# Substitutions in a minibinder against a Rieske domain-containing protein

The target is a Rieske domain-containing protein from Alphaproteobacteria.

Target sequence: MTQTGPVQENAQDHNPNNLPMRVAAVYERVIDASLARAWENVLDWEHLPHLHDSSFSSLELEEAGQWGWRARTKGVPEETSPETLIELVVDRPHSRYVSRTLAGGLPGMEIWTHFAKADERTTQIKVEFHIPHVDEDGAAKLGEIMLGLYETLWDEDERMMVERQEALDAKSKSSNTDQPQEIDLGMADALANKLPLTIELEGRPVNIVKINDRFHAYAAECPHMLAPLSDVPVDQEGCITCPWHGYRFDIRTGEVTNDKDLSLTPGFKVTLTEQHHVIVSRQ

Starting minibinder: MSEEKAIKQFESLIELFEDRKKKGIDTRFSKSSLQWLLFIIYSSTDSKSAKKAIKKLAKKLEEI

The two are predicted to dock like this:
């Protein structure tokens, strides 16, 4: 039977002798994201092998819930990296969460992250690396390594959180008219020289590309969490892959092409007039 | 992180583990722990030459 809820409350095995812990380093940062975006990011285990693919090659989820999550992860490169079992447990009343290494990695290591609201759009973070059974010199060496990793991870997380908030803000300002809007993009030959192009249709971003002598239009926001897709390249199969959670879409049909549960929406119609103008509208 | 810093971190880590082994101090940090830390250093640098050097050193560790 699957373990229900976090192991940390009942787990003696990862630190069975109540070993002394040393704080190896402290990482502090003010991020340009609200407390709400920060908590959203913490619970988002799925982004690790996609947003953080320079650090994580895979994640196999064991359990997740409002309490946090527990997963088996591998670093980079996948073929030689040892597996690590990590459990992240949230403590919202104390505005913190703790990630504990249950197996692999540095067993018994705890990473405590404290959040404090700085203002409506910024959050102060404080990360403490607690490592068992190290002296002061060992702690310093291990802490320096963890600081380097966490700067990279938080850079990636902050960028996502900023882009997420910008997309949410833009969505709240969108017109809600039901009338279809169409846009004349001009002469086909002139347009082809400007592609790829991102336009705005009915208040939302739309990418325009040309594949195999046909113009295509597709939503430039991932349906999962509104990741911007305008700069994501179209591969040789006519697909894009969202960098946040790895959703892969065929831009011609909008269909998700990997083992994910959302397709790219809305769809768009692209027509060529008798005067060779390219017209885009929502389907 | 620079190539020089990445290599220095790796060498310092090896010395730490060797010193602990020599002194018979708690070995809860296994060879797997060292490999894990090495790949954290690997992921912390954009330098392709540093990544190659780290990979070569990690291969030597596997032979031990």
């Amino acid at each position: 039977m699957t373990q229900t809820g976090p192991v940390q409350e009942n787990a003696q095995d990862h630190n069975p002798n109540n070993l002394p812990m040393r704080v190896a380093a402290v990482y502090e940062r003010v991020i340009d994201a609200s407390l709400a975006r920060a908590w959203e990011n913490v619970l988002d285990w799925e982004h690790l092998p996609h947003l953080h693919d320079s650090s994580f090659s895979s994640l196999e989820l064991e359990e997740a819930g409002q309490w946090g999550w527990r997963a088996r992860t591998k670093g980079v490169p996948e073929e030689t990296s040892p597996e690590t079992l990590i459990e992240l447990v949230v403590d919202r009343p104390h505005s913190r969460y703790v990630s504990r290494t249950l197996a692999g990695g540095l067993p018994g290591m705890e990473i405590w992250t404290h959040f404090a609201k700085a203002d409506e759009r910024t959050t102060q973070i404080k990360v403490e690396f607690h490592i068992p059974h190290v002296d002061e010199d060992g702690a310093a060496k291990l802490g320096e390594i963890m600081l380097g990793l966490y700067e990279t991870l938080w850079d990636e997380d902050e960028r996502m959180m900023v882009e997420r908030q910008e997309a949410l803000d833009a969505k709240s300002k969108s017109s809600n008219t039901d009338q279809p809007q169409e846009i004349d993009l001009g002469m086909a030959d002139a347009l082809a020289n400007k592609l790829p192009l991102t336009i705005e249709l009915e208040g939302r971003p739309v990418n325009i590309v040309k594949i195999n002598d046909r113009f295509h239009a597709y939503a430039a926001e991932c349906p999962h969490m509104l990741a911007p897709l305008s700069d994501v390249p179209v591969d040789q199969e006519g697909c894009i892959t969202c960098p946040w959670h790895g959703y892969r879409f065929d831009i011609r049909t909008g269909e998700v092409t990997n083992d994910k549960d959302l397709s790219l929406t809305p769809g768009f119609k692209v027509t060529l007039t008798e005067q060779h103008h390219v017209i885009v509208s929502r389907q | 992180m620079s190539e020089e810093k990445a290599i220095k971190q790796f060498e310092s880590l090896i010395e730490l583990f060797e010193d602990r082994k020599k002194k018979g101090i708690d070995t809860r940090f296994s060879k797997s722990s060292l490999q894990w830390l090495l790949f954290i250093i690997y992921s912390s640098t954009d330098s392709k030459s540093a990544k190659k050097a780290i990979k070569k050193l990690a291969k030597k560790l596997e032979e031990i």

All structures and binding effects here are computed, not measured.

1. With F29Y and S33M together, predicted binding drops sharply. In the starting binder, the loop residue Phe29 rests against the target's Leu106, Ile131 and Val134, while Ser33 in helix 2 hydrogen-bonds to the backbone of target Gly105. The variant cannot be placed reliably, so its contacts are unknown. Adding a hydroxyl among hydrophobic residues or removing serine's hydrogen-bonding group could each be costly. The starting design is kept.

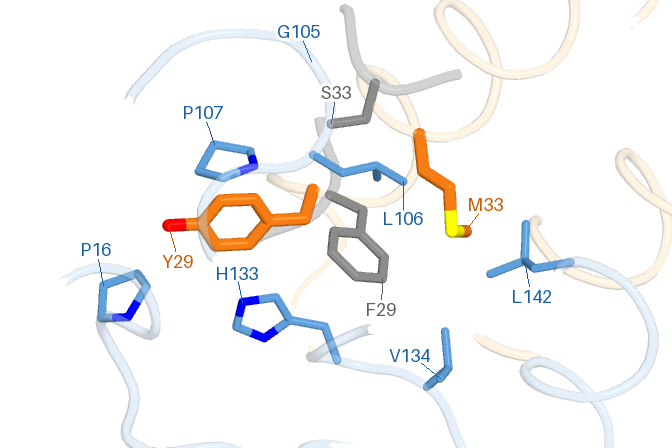
F29Y and S33M, with old side chains in gray, new ones in orange, and target residues including Gly105, Leu106 and Val134 in blue. In every panel, a dashed line is a polar contact in that particular model; the description keeps to bonds found in a majority of the models.

2. The Y42D variant is predicted to bind the target less well than the best design so far. Tyr42, in binder helix 2, lies against Val76 and Pro77 of a target loop, whereas aspartate only grazes Val76. A short, charged side chain probably covers this nonpolar patch poorly, and the substitution is dropped.

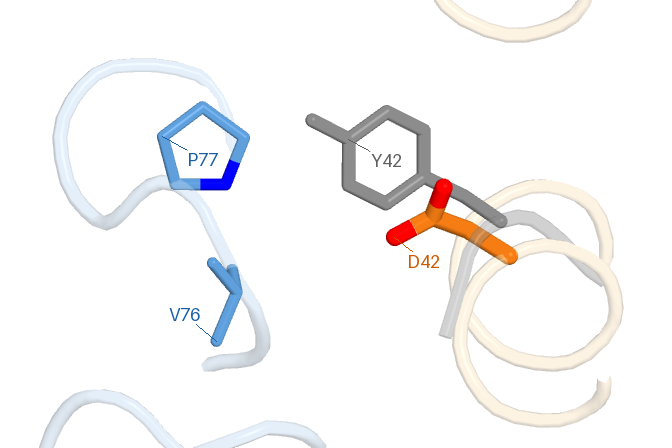
Y42D beside the target's Val76 and Pro77.

3. Let's talk about F29M. It hurts predicted binding. The binder's Phe29 reaches the target's Leu106, Ile131 and Val134, but methionine makes no lasting contact. Hydrophobic character alone seems insufficient here, perhaps because a rigid ring fills the space better than a flexible chain. Phe29 stays.

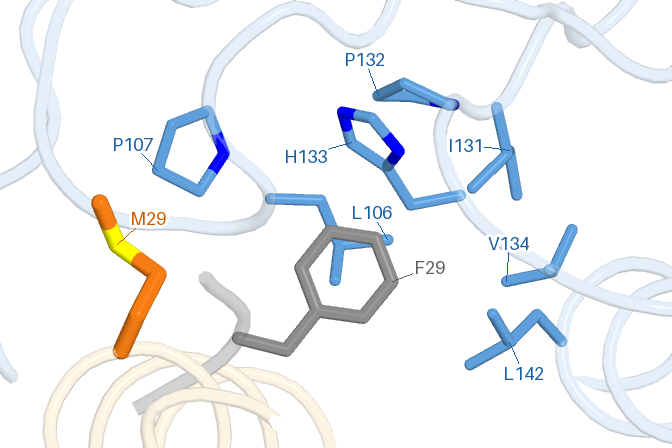
F29M with target residues including Leu106, Ile131 and Val134.

4. As a result of Q35Y, predicted affinity decreases. Gln35 in binder helix 2 only brushes the target's Pro82, and tyrosine packs against it more fully. Elsewhere, binder Phe29 gains contact with target Leu142, while binder Leu13 loses target Ile145. The bulky ring may improve its own contact at the expense of packing along helix 1. It is not kept.

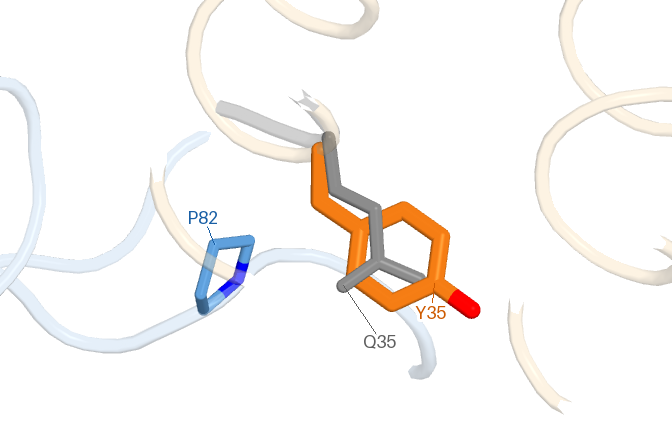
Q35Y next to the target's Pro82.

5. What happens to predicted binding with L37F is that it goes up. Leu37 in binder helix 2 touches the target's Leu106 and Leu142. Phenylalanine keeps both and adds Ile145 and Met146, suggesting that it fills this hydrophobic site more completely. Binder Phe29 also trades target Leu106 for Leu142, and binder Lys55 meets target Pro77. This variant becomes the best design so far.

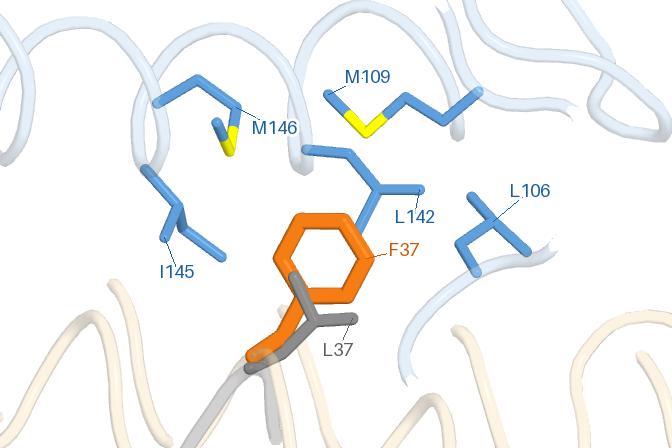
L37F among the target's Leu106, Met109, Leu142, Ile145 and Met146.

6. The variant with F39E and S43T is modelled as a worse binder than the best design so far. In binder helix 2, Phe39 spans the target's Pro77, Thr80, Ser81 and Pro82, while glutamate reaches only Gly75. Changing binder Ser43 to threonine moves its contact from target Ser55 to Val76. The binder also loses Gln9's hydrogen bond to the backbone of target Glu144 and Leu13's contact with target Ile145. These losses may explain the decline, but neither substitution can be singled out. Both are discarded.

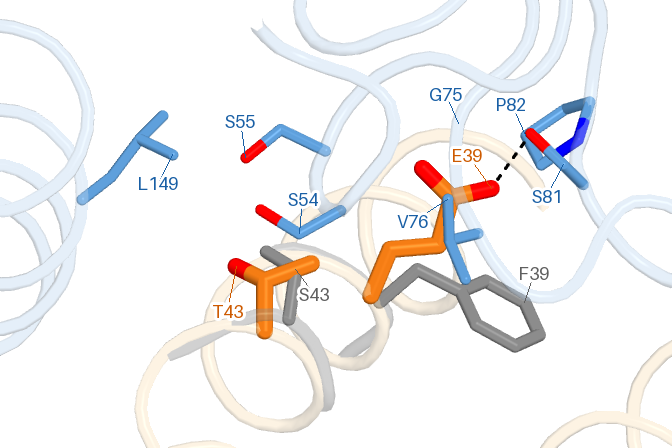
F39E and S43T with target residues including Ser55, Gly75, Val76 and Pro82.

7. Consider Y42V. It weakens computed binding. Valine is nonpolar, yet it holds neither of the contacts that binder Tyr42 makes with the target's Val76 and Pro77. Together with the aspartate result, this suggests that the position needs reach. Tyr42 is retained.

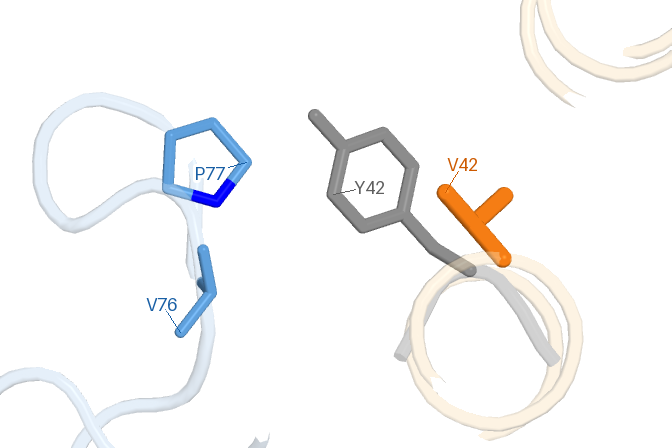
Y42V with the target's Val76 and Pro77.

8. As a result of Q9L, S12I, F29A and I40D, predicted affinity falls steeply. Beforehand, binder Gln9 and Ser12 in helix 1 together contact the target's Lys141, Glu144 and Ile145. Binder Phe29 touches target Leu142, and binder Ile40 in helix 2 meets target Ile145 and Leu149. No trustworthy pose emerges for the variant. Putting a charge against hydrophobic residues and removing the Phe29 ring are both plausible causes, though the four effects cannot be separated. None is carried forward.

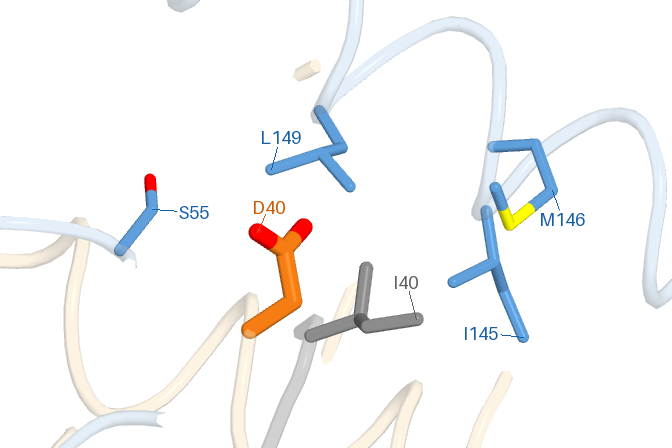
I40D, with the variant laid onto the earlier design's pose, near the target's Ser55, Ile145, Met146 and Leu149.

9. With Q35L, predicted binding goes up. Binder Gln35 already rests on the target's Pro82 in this design, and leucine keeps that contact, while binder Phe29 regains target Leu106 and Val134. Leucine may offer the proline ring a nonpolar partner without the bulk of tyrosine, although tyrosine was tried before L37F was present. Q35L joins the best design so far.

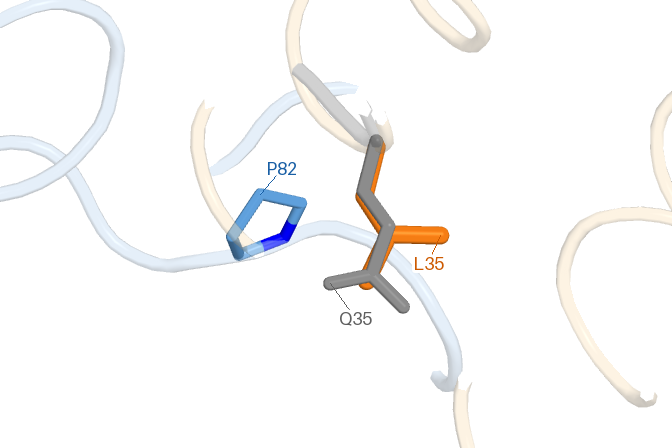
Q35L beside the target's Pro82.

10. The variant combining Q9H, S12D, F39S and I41V is predicted to be a better binder than the best design so far. In binder helix 1, His9 preserves contacts with target Glu144 and Ile145, and Asp12 stays against target Lys141, now offering a complementary charge. In helix 2, Val41 still touches target Ile145. Binder Ser39 replaces phenylalanine's packing on target Pro77, Thr80 and Ser81 with hydrogen bonds to Ser81 and the Val76 backbone. The binder's Ala58 and Lys59 also reach target Thr80, possibly using room the ring vacates. The gain belongs to the group, and all four are kept.

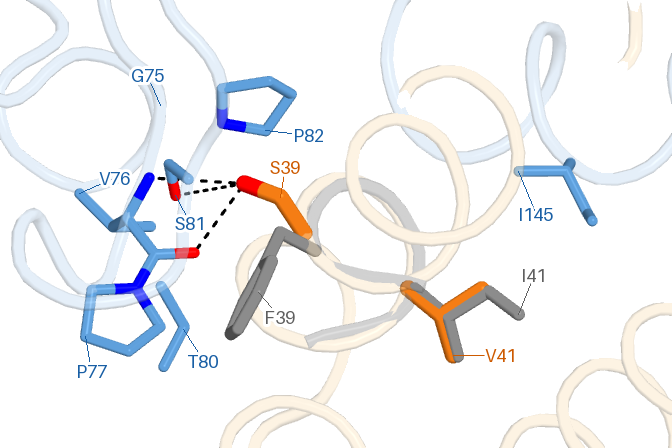
F39S and I41V with target residues including Val76, Thr80, Ser81 and Ile145.

11. Let's turn to W36M and S44I, both in binder helix 2. Together they help predicted binding. Trp36 contacts the target's Pro82, Gly105, Met109 and Met146, of which methionine keeps only Gly105. Binder Lys59 also loses target Thr80. However, where binder Ser44 hardly reaches the target's Gly148 and Leu149, isoleucine settles against both. This added hydrophobic packing may outweigh the losses, but neither substitution is tested alone. Both are carried forward.

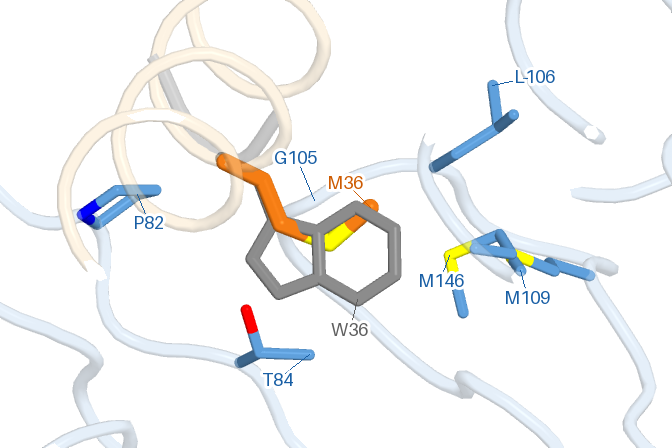
W36M with target residues including Pro82, Gly105, Met109 and Met146.

12. As a result of D26P, modelled affinity decreases. Asp26 in the binder's loop only skims the target's Leu19, and proline makes no steady contact. The pose shifts: binder His9 and Leu13 lose target Ile145, and binder Asp12 loses target Lys141, while binder Met1 picks up Lys141 and Glu144. Proline restricts the backbone, so it may reshape the loop and displace helix 1. Asp26 stays.

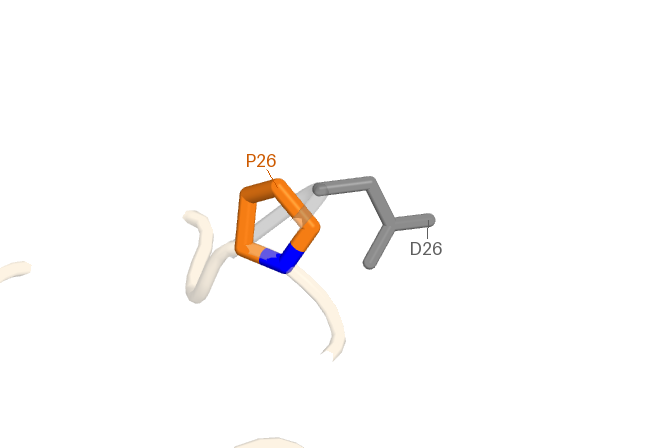
D26P, with the old binder laid onto the new pose and no target residue close enough to draw.

13. What happens to predicted binding with D19Q and I64V is that it stays about the same. Neither binder position, one in helix 1 and the other at the C-terminus, holds a target contact before or after, which probably explains the result. Binder Arg20 loses its hydrogen bond to the backbone of target His133 at little apparent cost. The best design so far is unchanged.

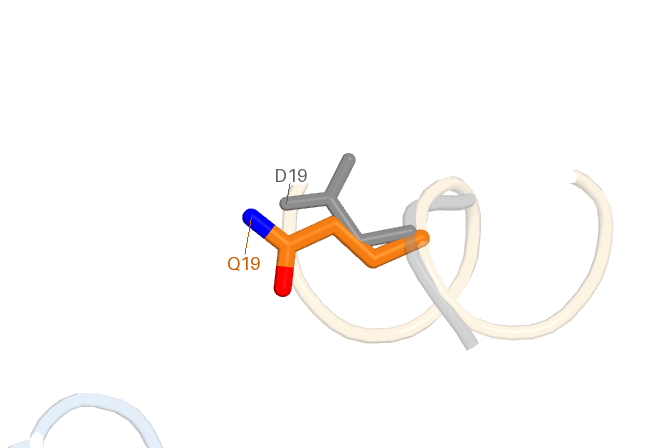
D19Q, with no target residue near enough to show.

14. The variant with S32L, V41N, Y42F and A58Q is expected to bind less well than the best design so far. It adopts a different pose. In binder helix 2, position 32 exchanges a hydrogen bond to the backbone of target Gly105 for contact with target Ala64. Position 41 leaves target Ile145 to hydrogen-bond with the target's Arg37 and Glu40. Binder position 42 loses target Val76 and Pro77, and position 58 in helix 3 loses target Thr80. These changes may reflect the new placement more than any one side chain. The variant is set aside.

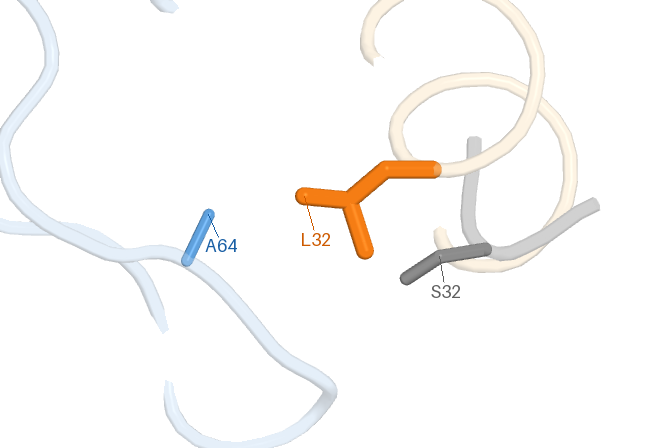
S32L near the target's Ala64, with the old binder laid onto the new pose.

The best design overall is variant 11, carrying Q9H, S12D, Q35L, W36M, L37F, F39S, I41V and S44I. It is predicted to bind far better than the starting design, with a confidently modelled interface.

Final sequence: MSEEKAIKHFEDLIELFEDRKKKGIDTRFSKSSLLMFLSIVYSITDSKSAKKAIKKLAKKLEEI

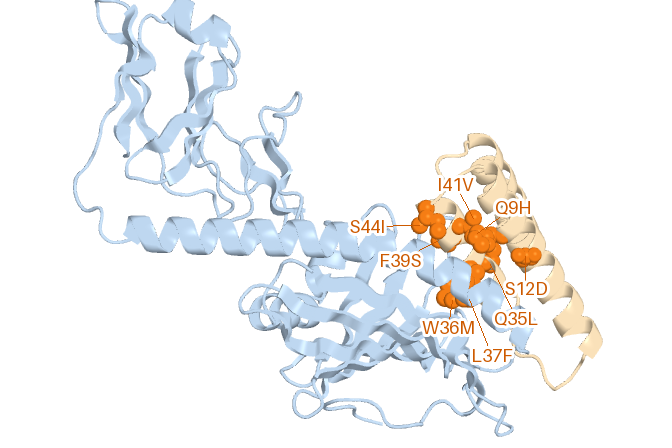
The final complex, with the target in pale blue, the binder in pale orange and side chains that differ from the start as orange spheres.

The predictions favor a hydrophobic binder face against the target helix bearing Leu142, Ile145, Met146 and Leu149. Binder Phe37 has the most direct support, and aliphatic residues at 13, 16, 40, 41 and 44 complete that face. Toward the target's loops, they favor binder Leu35 against Pro82, Tyr42 against Val76 and Pro77, and keeping Phe29.

Polar contacts surround this core in the final model. Binder Ser32 and Ser33 hydrogen-bond to target Gly105, and binder Ser39 to target Val76 and Ser81. Binder Asp12 and Glu15 form salt bridges with target Lys141, as do binder Lys23 with target Asp135 and binder Lys55 with target Glu79. Their individual contributions remain untested.

In the binder, the predictions argue against short side chains at 42, methionine at 29, tyrosine at 35 and proline at 26. Charged or polar residues at 40 and 41 also look unfavorable, though that evidence comes only from combined substitutions.